Fitting a minibinder to a Xanthomonadales peptidase A2 protein

The surface this binder covers combines a short helix rich in methionine and aromatic side chains, the loop leading into it, and neighbouring strands and loops with both greasy and charged residues. It belongs to a peptidase A2 domain-containing protein from Xanthomonadales.

Target sequence: MHGVDLGFQVRGDGQRSMHFPSMPMTVAGEELHVLLDTGATATLGEDAAAVFGLPAGTPVGTSFIEREVFERWAAAHPEWRVLGRGDALRGQSFRMIEVPELVIGGLAIGPVWFTERPPGAFQKYMASMMDRPTWGALGGSAFRHVRMVVDYPAARAWFSPGPKPTR

Starting binder, 73 residues: QSKLTIMPAFEGHPVTVIYDEDTGEFTSKADPGVKVTATKDDKDIFTITVKVGDKEKVFEFKEEWVASMLNIQ

The two are predicted to dock like this:
């Protein structure tokens, strides 16, 4: 059984004030905390469209990572694929990086595409709605590899190897 | 999208602030007794002040942060 504890922001009496769960993941031996976000979506830019075999402008499940971590991964792992025009959002283009393997609840999964986000988007803005600062989000690009059960009352999630991905 | 949603929380009270990009106007929703003010400056920084009784918190969020979360639901 591959489980993680979920973190939620609480008020002074211990009751939850917000519904955004944090969770740990491990990438290349480094533990990072991220938002659990099944709805994380990228709109494919031209470079990503070509790699994914889909039209540019197609929405897809993604995961997110702040620029500082993105750049650290790319520098430390030059063999990890980087797409310059990965996600198109409000006239801006954001990069994507393919992480070959990450670990959640002791379960190794991958590859997982992460879409870059500006510095502070998670560390500052999302942190105001969470129990801790996070570096990004895990979404459909990660969870496509697993069967996931989320128990919000118990603040836990469980993962097992999922059905064969369709893409 | 012409509207940006900002959700600060203070003292266990969630607050929803909506900024209309077309009109420049803010609307907010909060629990009774919670006072909220919101402005946006010429550097695209939102300042949201949330007051609960004698306690107050000022949130400063870059518009680019809020906009970058449009794909998070």
């Amino acid at each position: 059984m591959h489980g993680v504890d979920l973190g939620f922001q609480v008020r002074g009496d211990g009751q939850r004030s917000m519904h955004f769960p944090s969770m740990p993941m491990t990438v290349a031996g480094e533990e990072l905390h991220v938002l659990l976000d099944t709805g994380a979506t990228a709109t494919l830019g031209e470079d990503a469209a070509a790699v994914f075999g889909l039209p540019a402008g197609t929405p897809v499940g993604t995961s997110f990572i702040e620029r500082e971590v993105f750049e650290r991964w790319a520098a430390a792992h030059p063999e990890w694929r980087v797409l310059g025009r990965g996600d198109a959002l409000r006239g801006q283009s954001f990069r994507m990086i393919e992480v070959p393997e990450l670990v959640i609840g002791g379960l190794a999964i991958g590859p997982v595409w992460f879409t870059e986000r500006p510095p502070g988007a998670f560390q500052k803005y999302m942190a105001s709605m969470m129990d801790r600062p996070t570096w990004g989000a895990l979404g459909g690009s990660a969870f496509r590899h697993v069967r996931m059960v989320v128990d919000y009352p118990a603040a836990r999630a469980w993962f097992s190897p999922g059905p064969k991905p369709t893409r | 999208q012409s509207k940006l949603t900002i959700m600060p929380a203070f003292e266990g009270h969630p607050v929803t602030v909506i900024y209309d990009e077309d009109t420049g106007e803010f609307t907010s929703k909060a629990d009774p007794g919670v006072k909220v003010t919101a402005t946006k400056d010429d550097k695209d920084i939102f300042t949201i002040t949330v007051k609960v009784g004698d306690k107050e918190k000022v949130f400063e969020f870059k518009e680019e942060w809020v906009a970058s979360m449009l794909n998070i639901q």

Nothing here is measured: the structures are computed, and every effect on binding reflects a model's assessment of the interface. Each round makes replacements in the running best and is compared with it. Target residues are labelled as such; all others are the binder's.

1. What does W65E do to a binder helix position that lies against target G120, A121, K124 and Y125 and hydrogen-bonds to the target P119 backbone? Prediction: it is expected to hurt greatly. Of those partners, glutamate keeps only target G120. A charged side chain is probably a poor substitute for the ring's nonpolar surface.

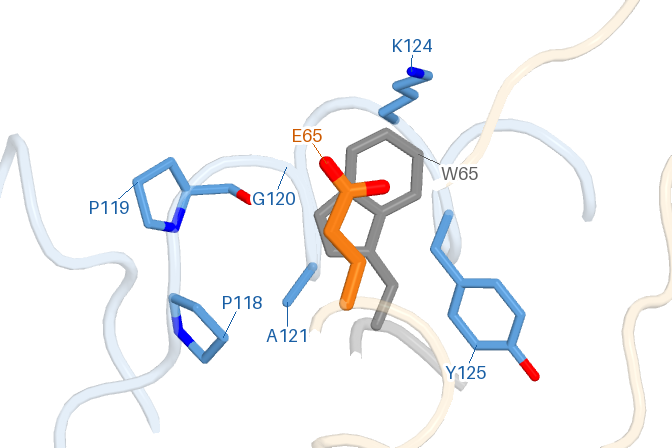
W65E beside target P119, G120, K124 and Y125, with the old side chain gray, the new one orange and target residues blue. Throughout, dashed lines are the polar contacts of just the one model drawn; the description keeps to bonds found in a majority of the models.

2. Can an uncharged replacement, W65N, take over the same loop and helix contacts? Prediction: this is expected to hurt badly too. The model cannot place the binder reliably, so there are no new contacts to read, but charge alone seems not to be the problem.

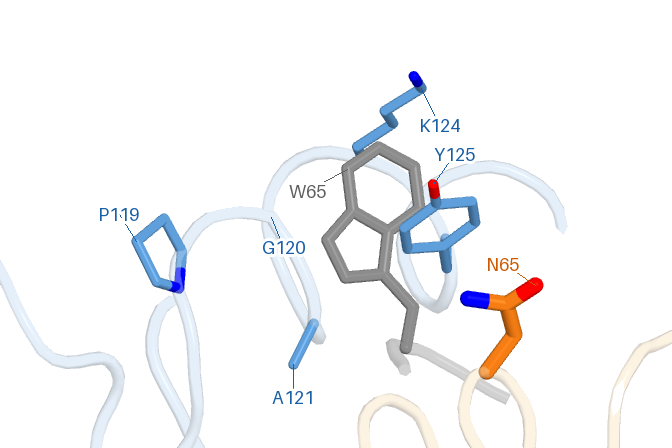
W65N near target P119, G120, A121, K124 and Y125.

3. What comes of A67Y+M69L in the binder helix, where A67 touches target R90 and M69 nestles among target A121, F122, Y125 and M126? Prediction: the pair is expected to help, and becomes the running best. Tyrosine keeps target R90, reaches target L89 and hydrogen-bonds to target Q92, while leucine retains methionine's partners. Wider coverage or a less flexible side chain could explain the gain, but neither replacement is tested alone.

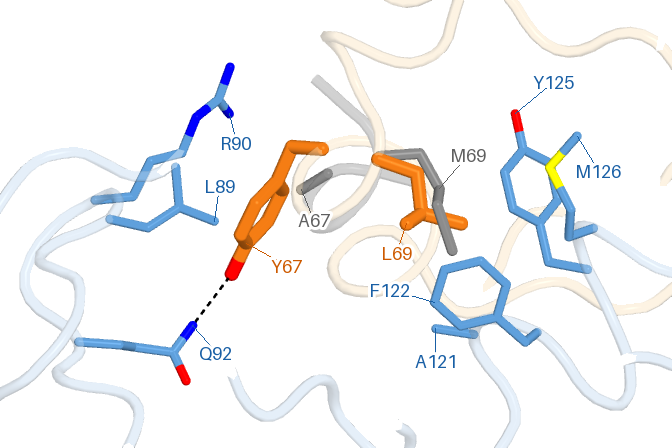
A67Y+M69L with target L89, R90, Q92, F122, Y125 and M126.

4. How does L69F fare in leucine's place among target A121, F122, Y125 and M126? Prediction: it is expected to hurt. Phenylalanine meets the same residues, but Y67 loses its hydrogen bond to target Q92. The rigid ring may fit less easily than leucine or methionine and nudge the helix.

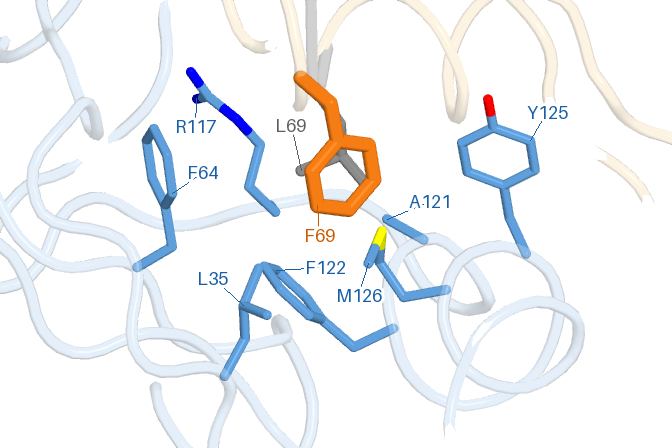
L69F among target F64, A121, F122, Y125 and M126.

5. What happens with P8A, where a proline in the first strand only grazes target S128? Prediction: alanine is expected to help, and is carried forward. It merely brushes target M18 and M129, but the backbone hydrogen bond to target Y125 moves from T5 to M7, and a few other contacts lapse. Removing proline's backbone constraint may let the strand settle more comfortably.

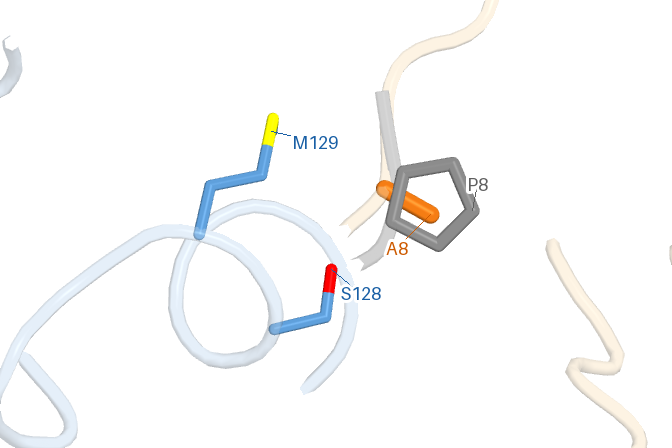
P8A near target S128 and M129.

6. What about L69M+N71L, changing the leucine that rests on target A121, F122, Y125 and M126 and a tail asparagine that skims target G39 and T41? Prediction: little change is expected, and neither is kept. L71 reaches target F20, Y125 and M126, but M69 loses target A121 and I72 loses target L35 and M126. The hydrophobic gains and losses may cancel.

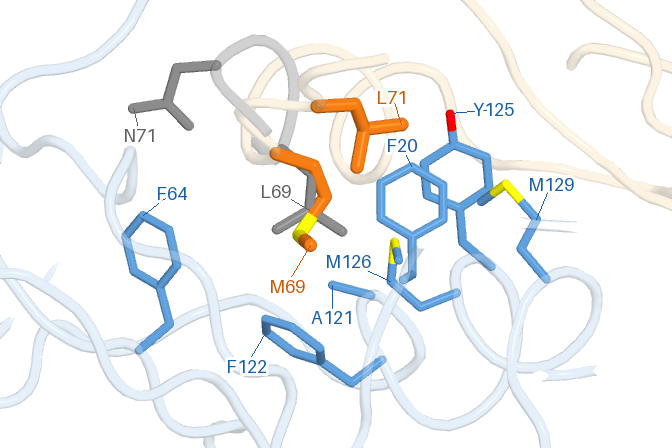
L69M+N71L with target F20, A121, F122, Y125 and M126.

7. How does the design respond to L4D+E64K, given that L4 in the first strand hardly reaches target R90 and E64 in the helix leans on target P118? Prediction: the combination is expected to hurt severely. No dependable binding arrangement emerges. Aspartate might destabilize the strand, or lysine might disagree with the target's positive charges; the effects cannot be separated.

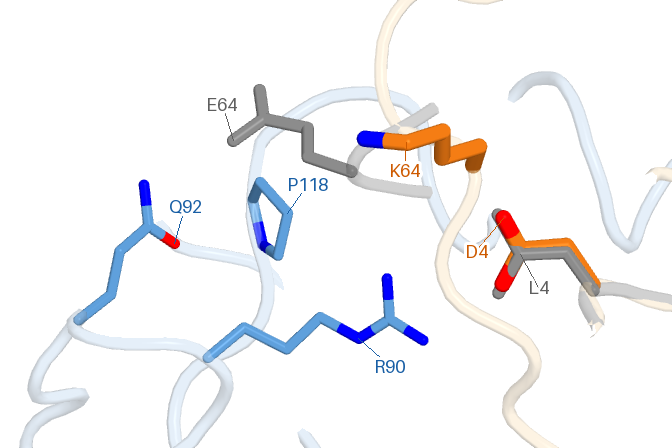
L4D+E64K laid onto the earlier design's pose, near target R90, Q92 and P118.

8. What does W65N do in the current running best, where tryptophan still spans target P119, G120, A121, K124 and Y125? Prediction: again, it is expected to hurt greatly. Asparagine keeps the hydrogen bond to the target P119 backbone and touches target G120 and A121, but loses target K124 and Y125. This suggests that nonpolar contact with the target helix matters more than the hydrogen bond.

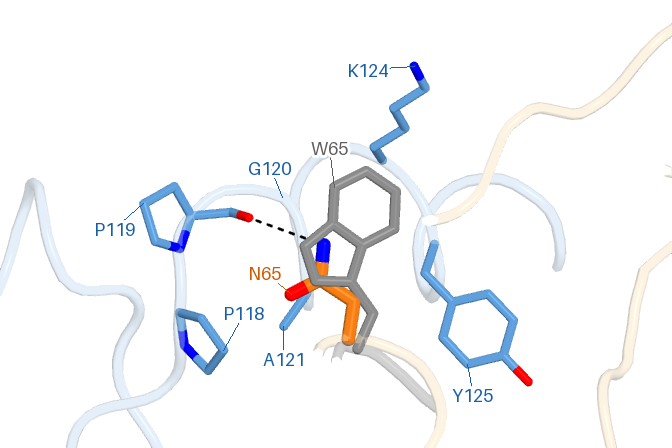
W65N alongside target P118 to A121, K124 and Y125.

9. Does V66I matter, at a helix position resting against target Y125? Prediction: binding is expected to stay about the same, so valine remains. Isoleucine touches the same tyrosine, and its extra carbon finds no new partner.

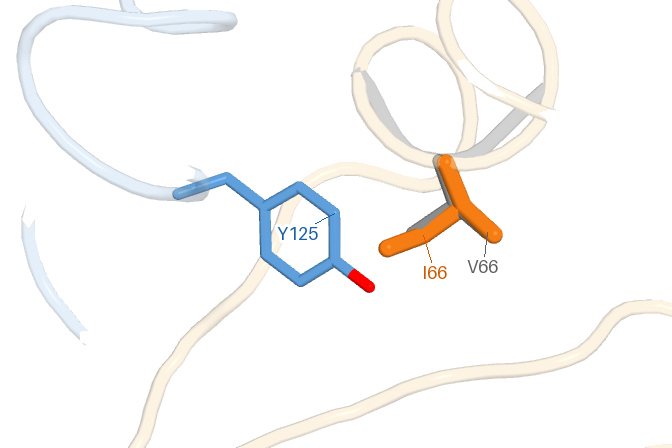
V66I next to target Y125.

10. What follows from G12A, in a binder loop that lightly touches target R11 and S17? Prediction: the added methyl is expected to hurt. Alanine sits more firmly against target R11, so contacts do not explain the loss. The loop may need glycine's backbone freedom.

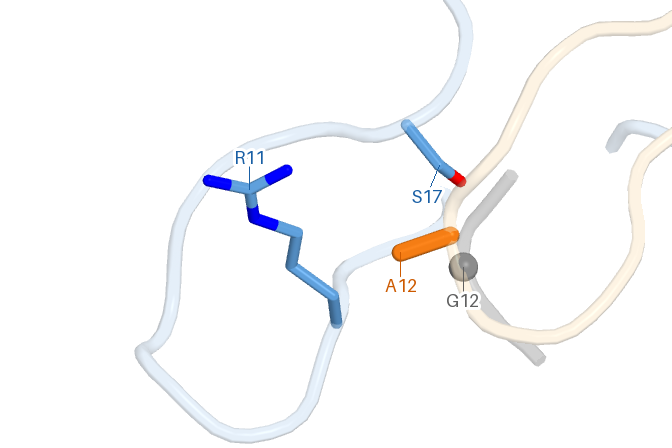
G12A near target R11 and S17.

11. How does N71D play out in the tail, where asparagine brushes target G39 and T41? Prediction: it is expected to make no real difference, and is not adopted. Aspartate only skirts target D37, G39 and T41, probably too loosely for its charge to count.

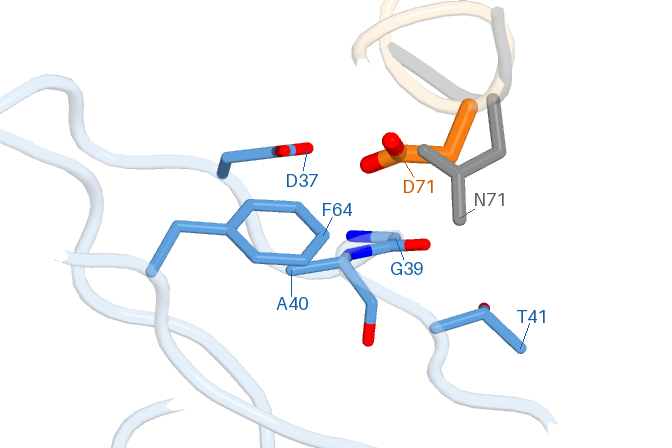
N71D beside target D37, G39, A40 and T41.

12. And M7R+N71D, which pairs that tail replacement with one at a strand methionine lying on target F20 and M129? Prediction: the expected effect is about neutral, leaving the running best unchanged. Arginine preserves both contacts, plausibly through its long carbon stem, and the backbone hydrogen bond to target Y125. D71 touches target G39 and hydrogen-bonds to the target A40 backbone, but approaches the like charge of target D37, perhaps an even trade.

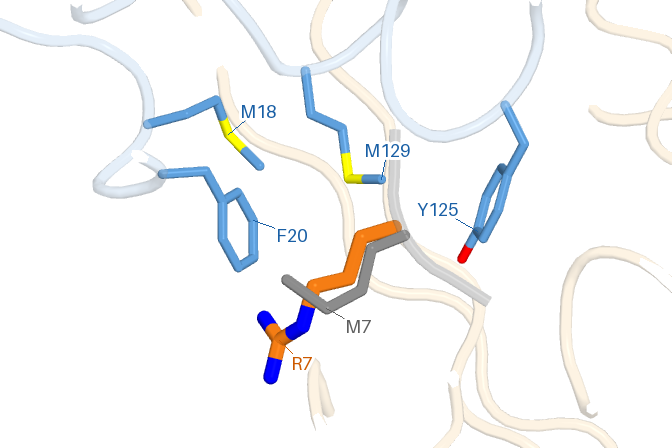
M7R with target M18, F20, Y125 and M129.

13. What does A30L do at a loop position with no lasting contact with the target? Prediction: it is expected neither to help nor to hurt, and alanine stays. Leucine finds no stable partner either, which likely explains the indifference.

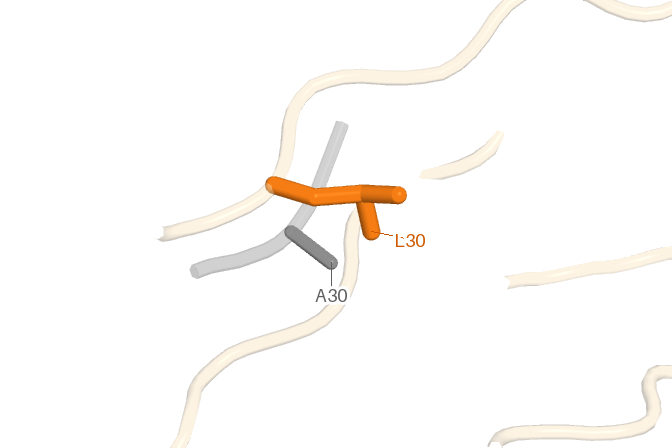
A30L, with no target residue close enough to draw.

14. What about K62T, in the strand just before the binder helix, where lysine has no consistent target partner? Prediction: threonine is expected to help, and joins the running best. It has no steady contact itself, yet A9 gains a backbone hydrogen bond to target S128 and contact with target M129. Threonine suits strands, so an indirect effect through the binder's fold is plausible.

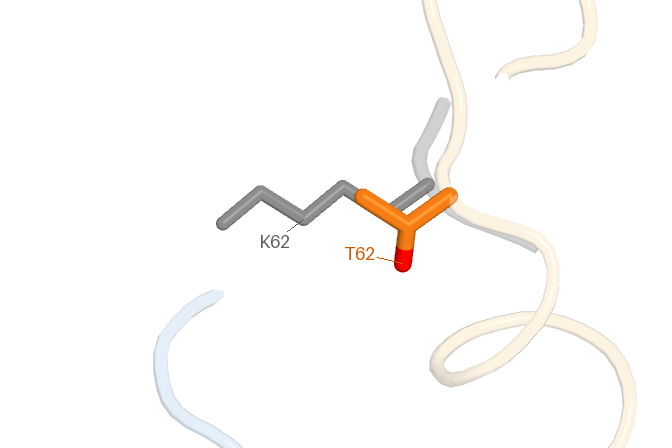
K62T, with no target residue within drawing range.

15. How does E64V fare where the helix glutamate meets target P118? Prediction: valine is expected to hurt. It still touches that proline, but S68 no longer does, while W65 gains contact with target P119. These shifts give no clear explanation, though valine's lower preference for helices may contribute.

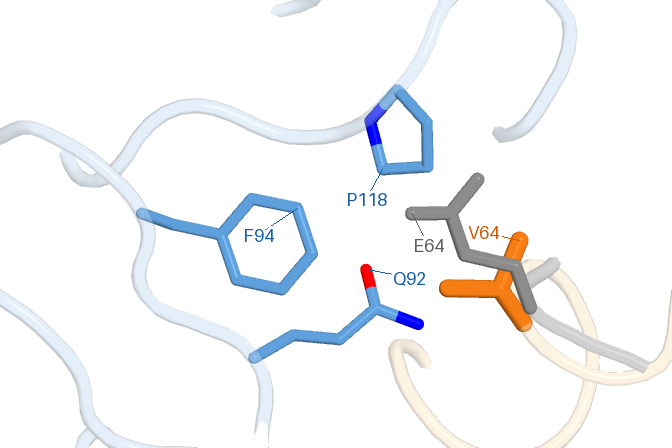
E64V near target Q92, F94 and P118.

16. What results from A9E+W65L, when A9 in the first strand engages target M18, S128 and M129, and W65 covers target P118 to A121, K124 and Y125? Prediction: together they are expected to hurt greatly. E9 keeps target M18 and hydrogen-bonds to target Q9, but gives up target S128 and M129. L65 holds only target G120 and A121. Both positions let go of the target helix, so either could be responsible.

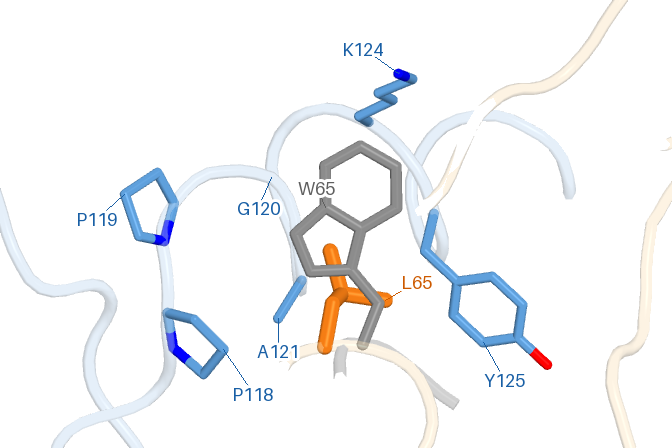
W65L beside target P118 to A121, K124 and Y125.

17. What does W65V alone do to tryptophan's spread across target P118 to A121, K124 and Y125? Prediction: it is expected to leave binding about level, and tryptophan stays. Valine touches target P118 and Y125, while E60 and F61 pick up target K124 and E64 picks up target F94. Unlike glutamate, asparagine and leucine, valine retains contact with target Y125, which, with the neighbours' adjustments, may compensate for its small size.

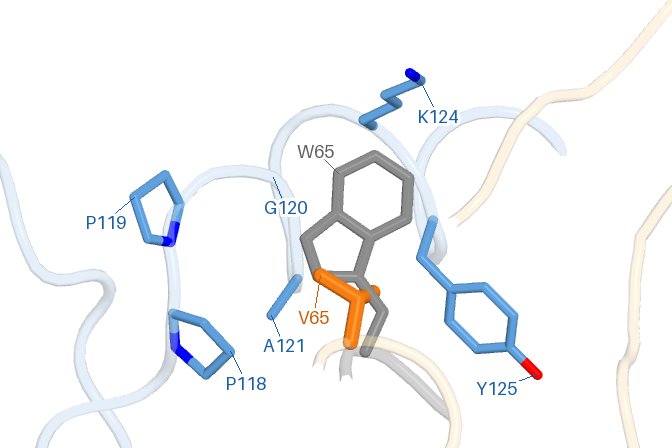
W65V with target P118 to A121, K124 and Y125.

The overall best is the design from round 14, carrying P8A+K62T+A67Y+M69L. It is predicted to bind far better than the start, with a confidently modelled interface.

Final sequence: QSKLTIMAAFEGHPVTVIYDEDTGEFTSKADPGVKVTATKDDKDIFTITVKVGDKEKVFEFTEEWVYSLLNIQ

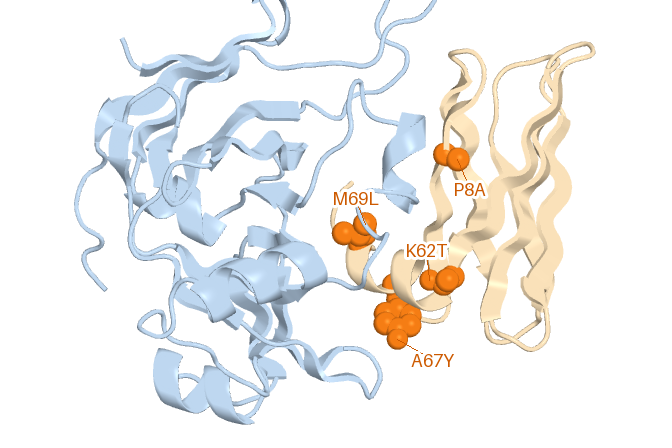
The final complex, with the target pale blue, the binder pale orange and side chains that differ from the start as orange spheres.

The predictions favor a binder that presses nonpolar side chains around target Y125 and the loop before it. Position 65 does best with a hydrophobic residue that reaches this tyrosine, either tryptophan or valine, and position 66 accepts valine or isoleucine. Leucine at 69 is favored in combination with tyrosine at 67, which extends to target L89, R90 and Q92. I72 covers the hydrophobic patch around target F20 and L35, and E21 forms a salt bridge with target R90, though neither is varied.

Along the first strand, the favored design makes backbone hydrogen bonds from positions 7 and 9 to target Y125 and S128. It has a long side chain at 7 and alanines at 8 and 9, apparently with indirect support from threonine at 62. Positions 30 and 71 look tolerant. The predictions argue against glutamate or asparagine at 65, phenylalanine at 69, valine at 64, alanine at 12, and the pairs L4D+E64K and A9E+W65L.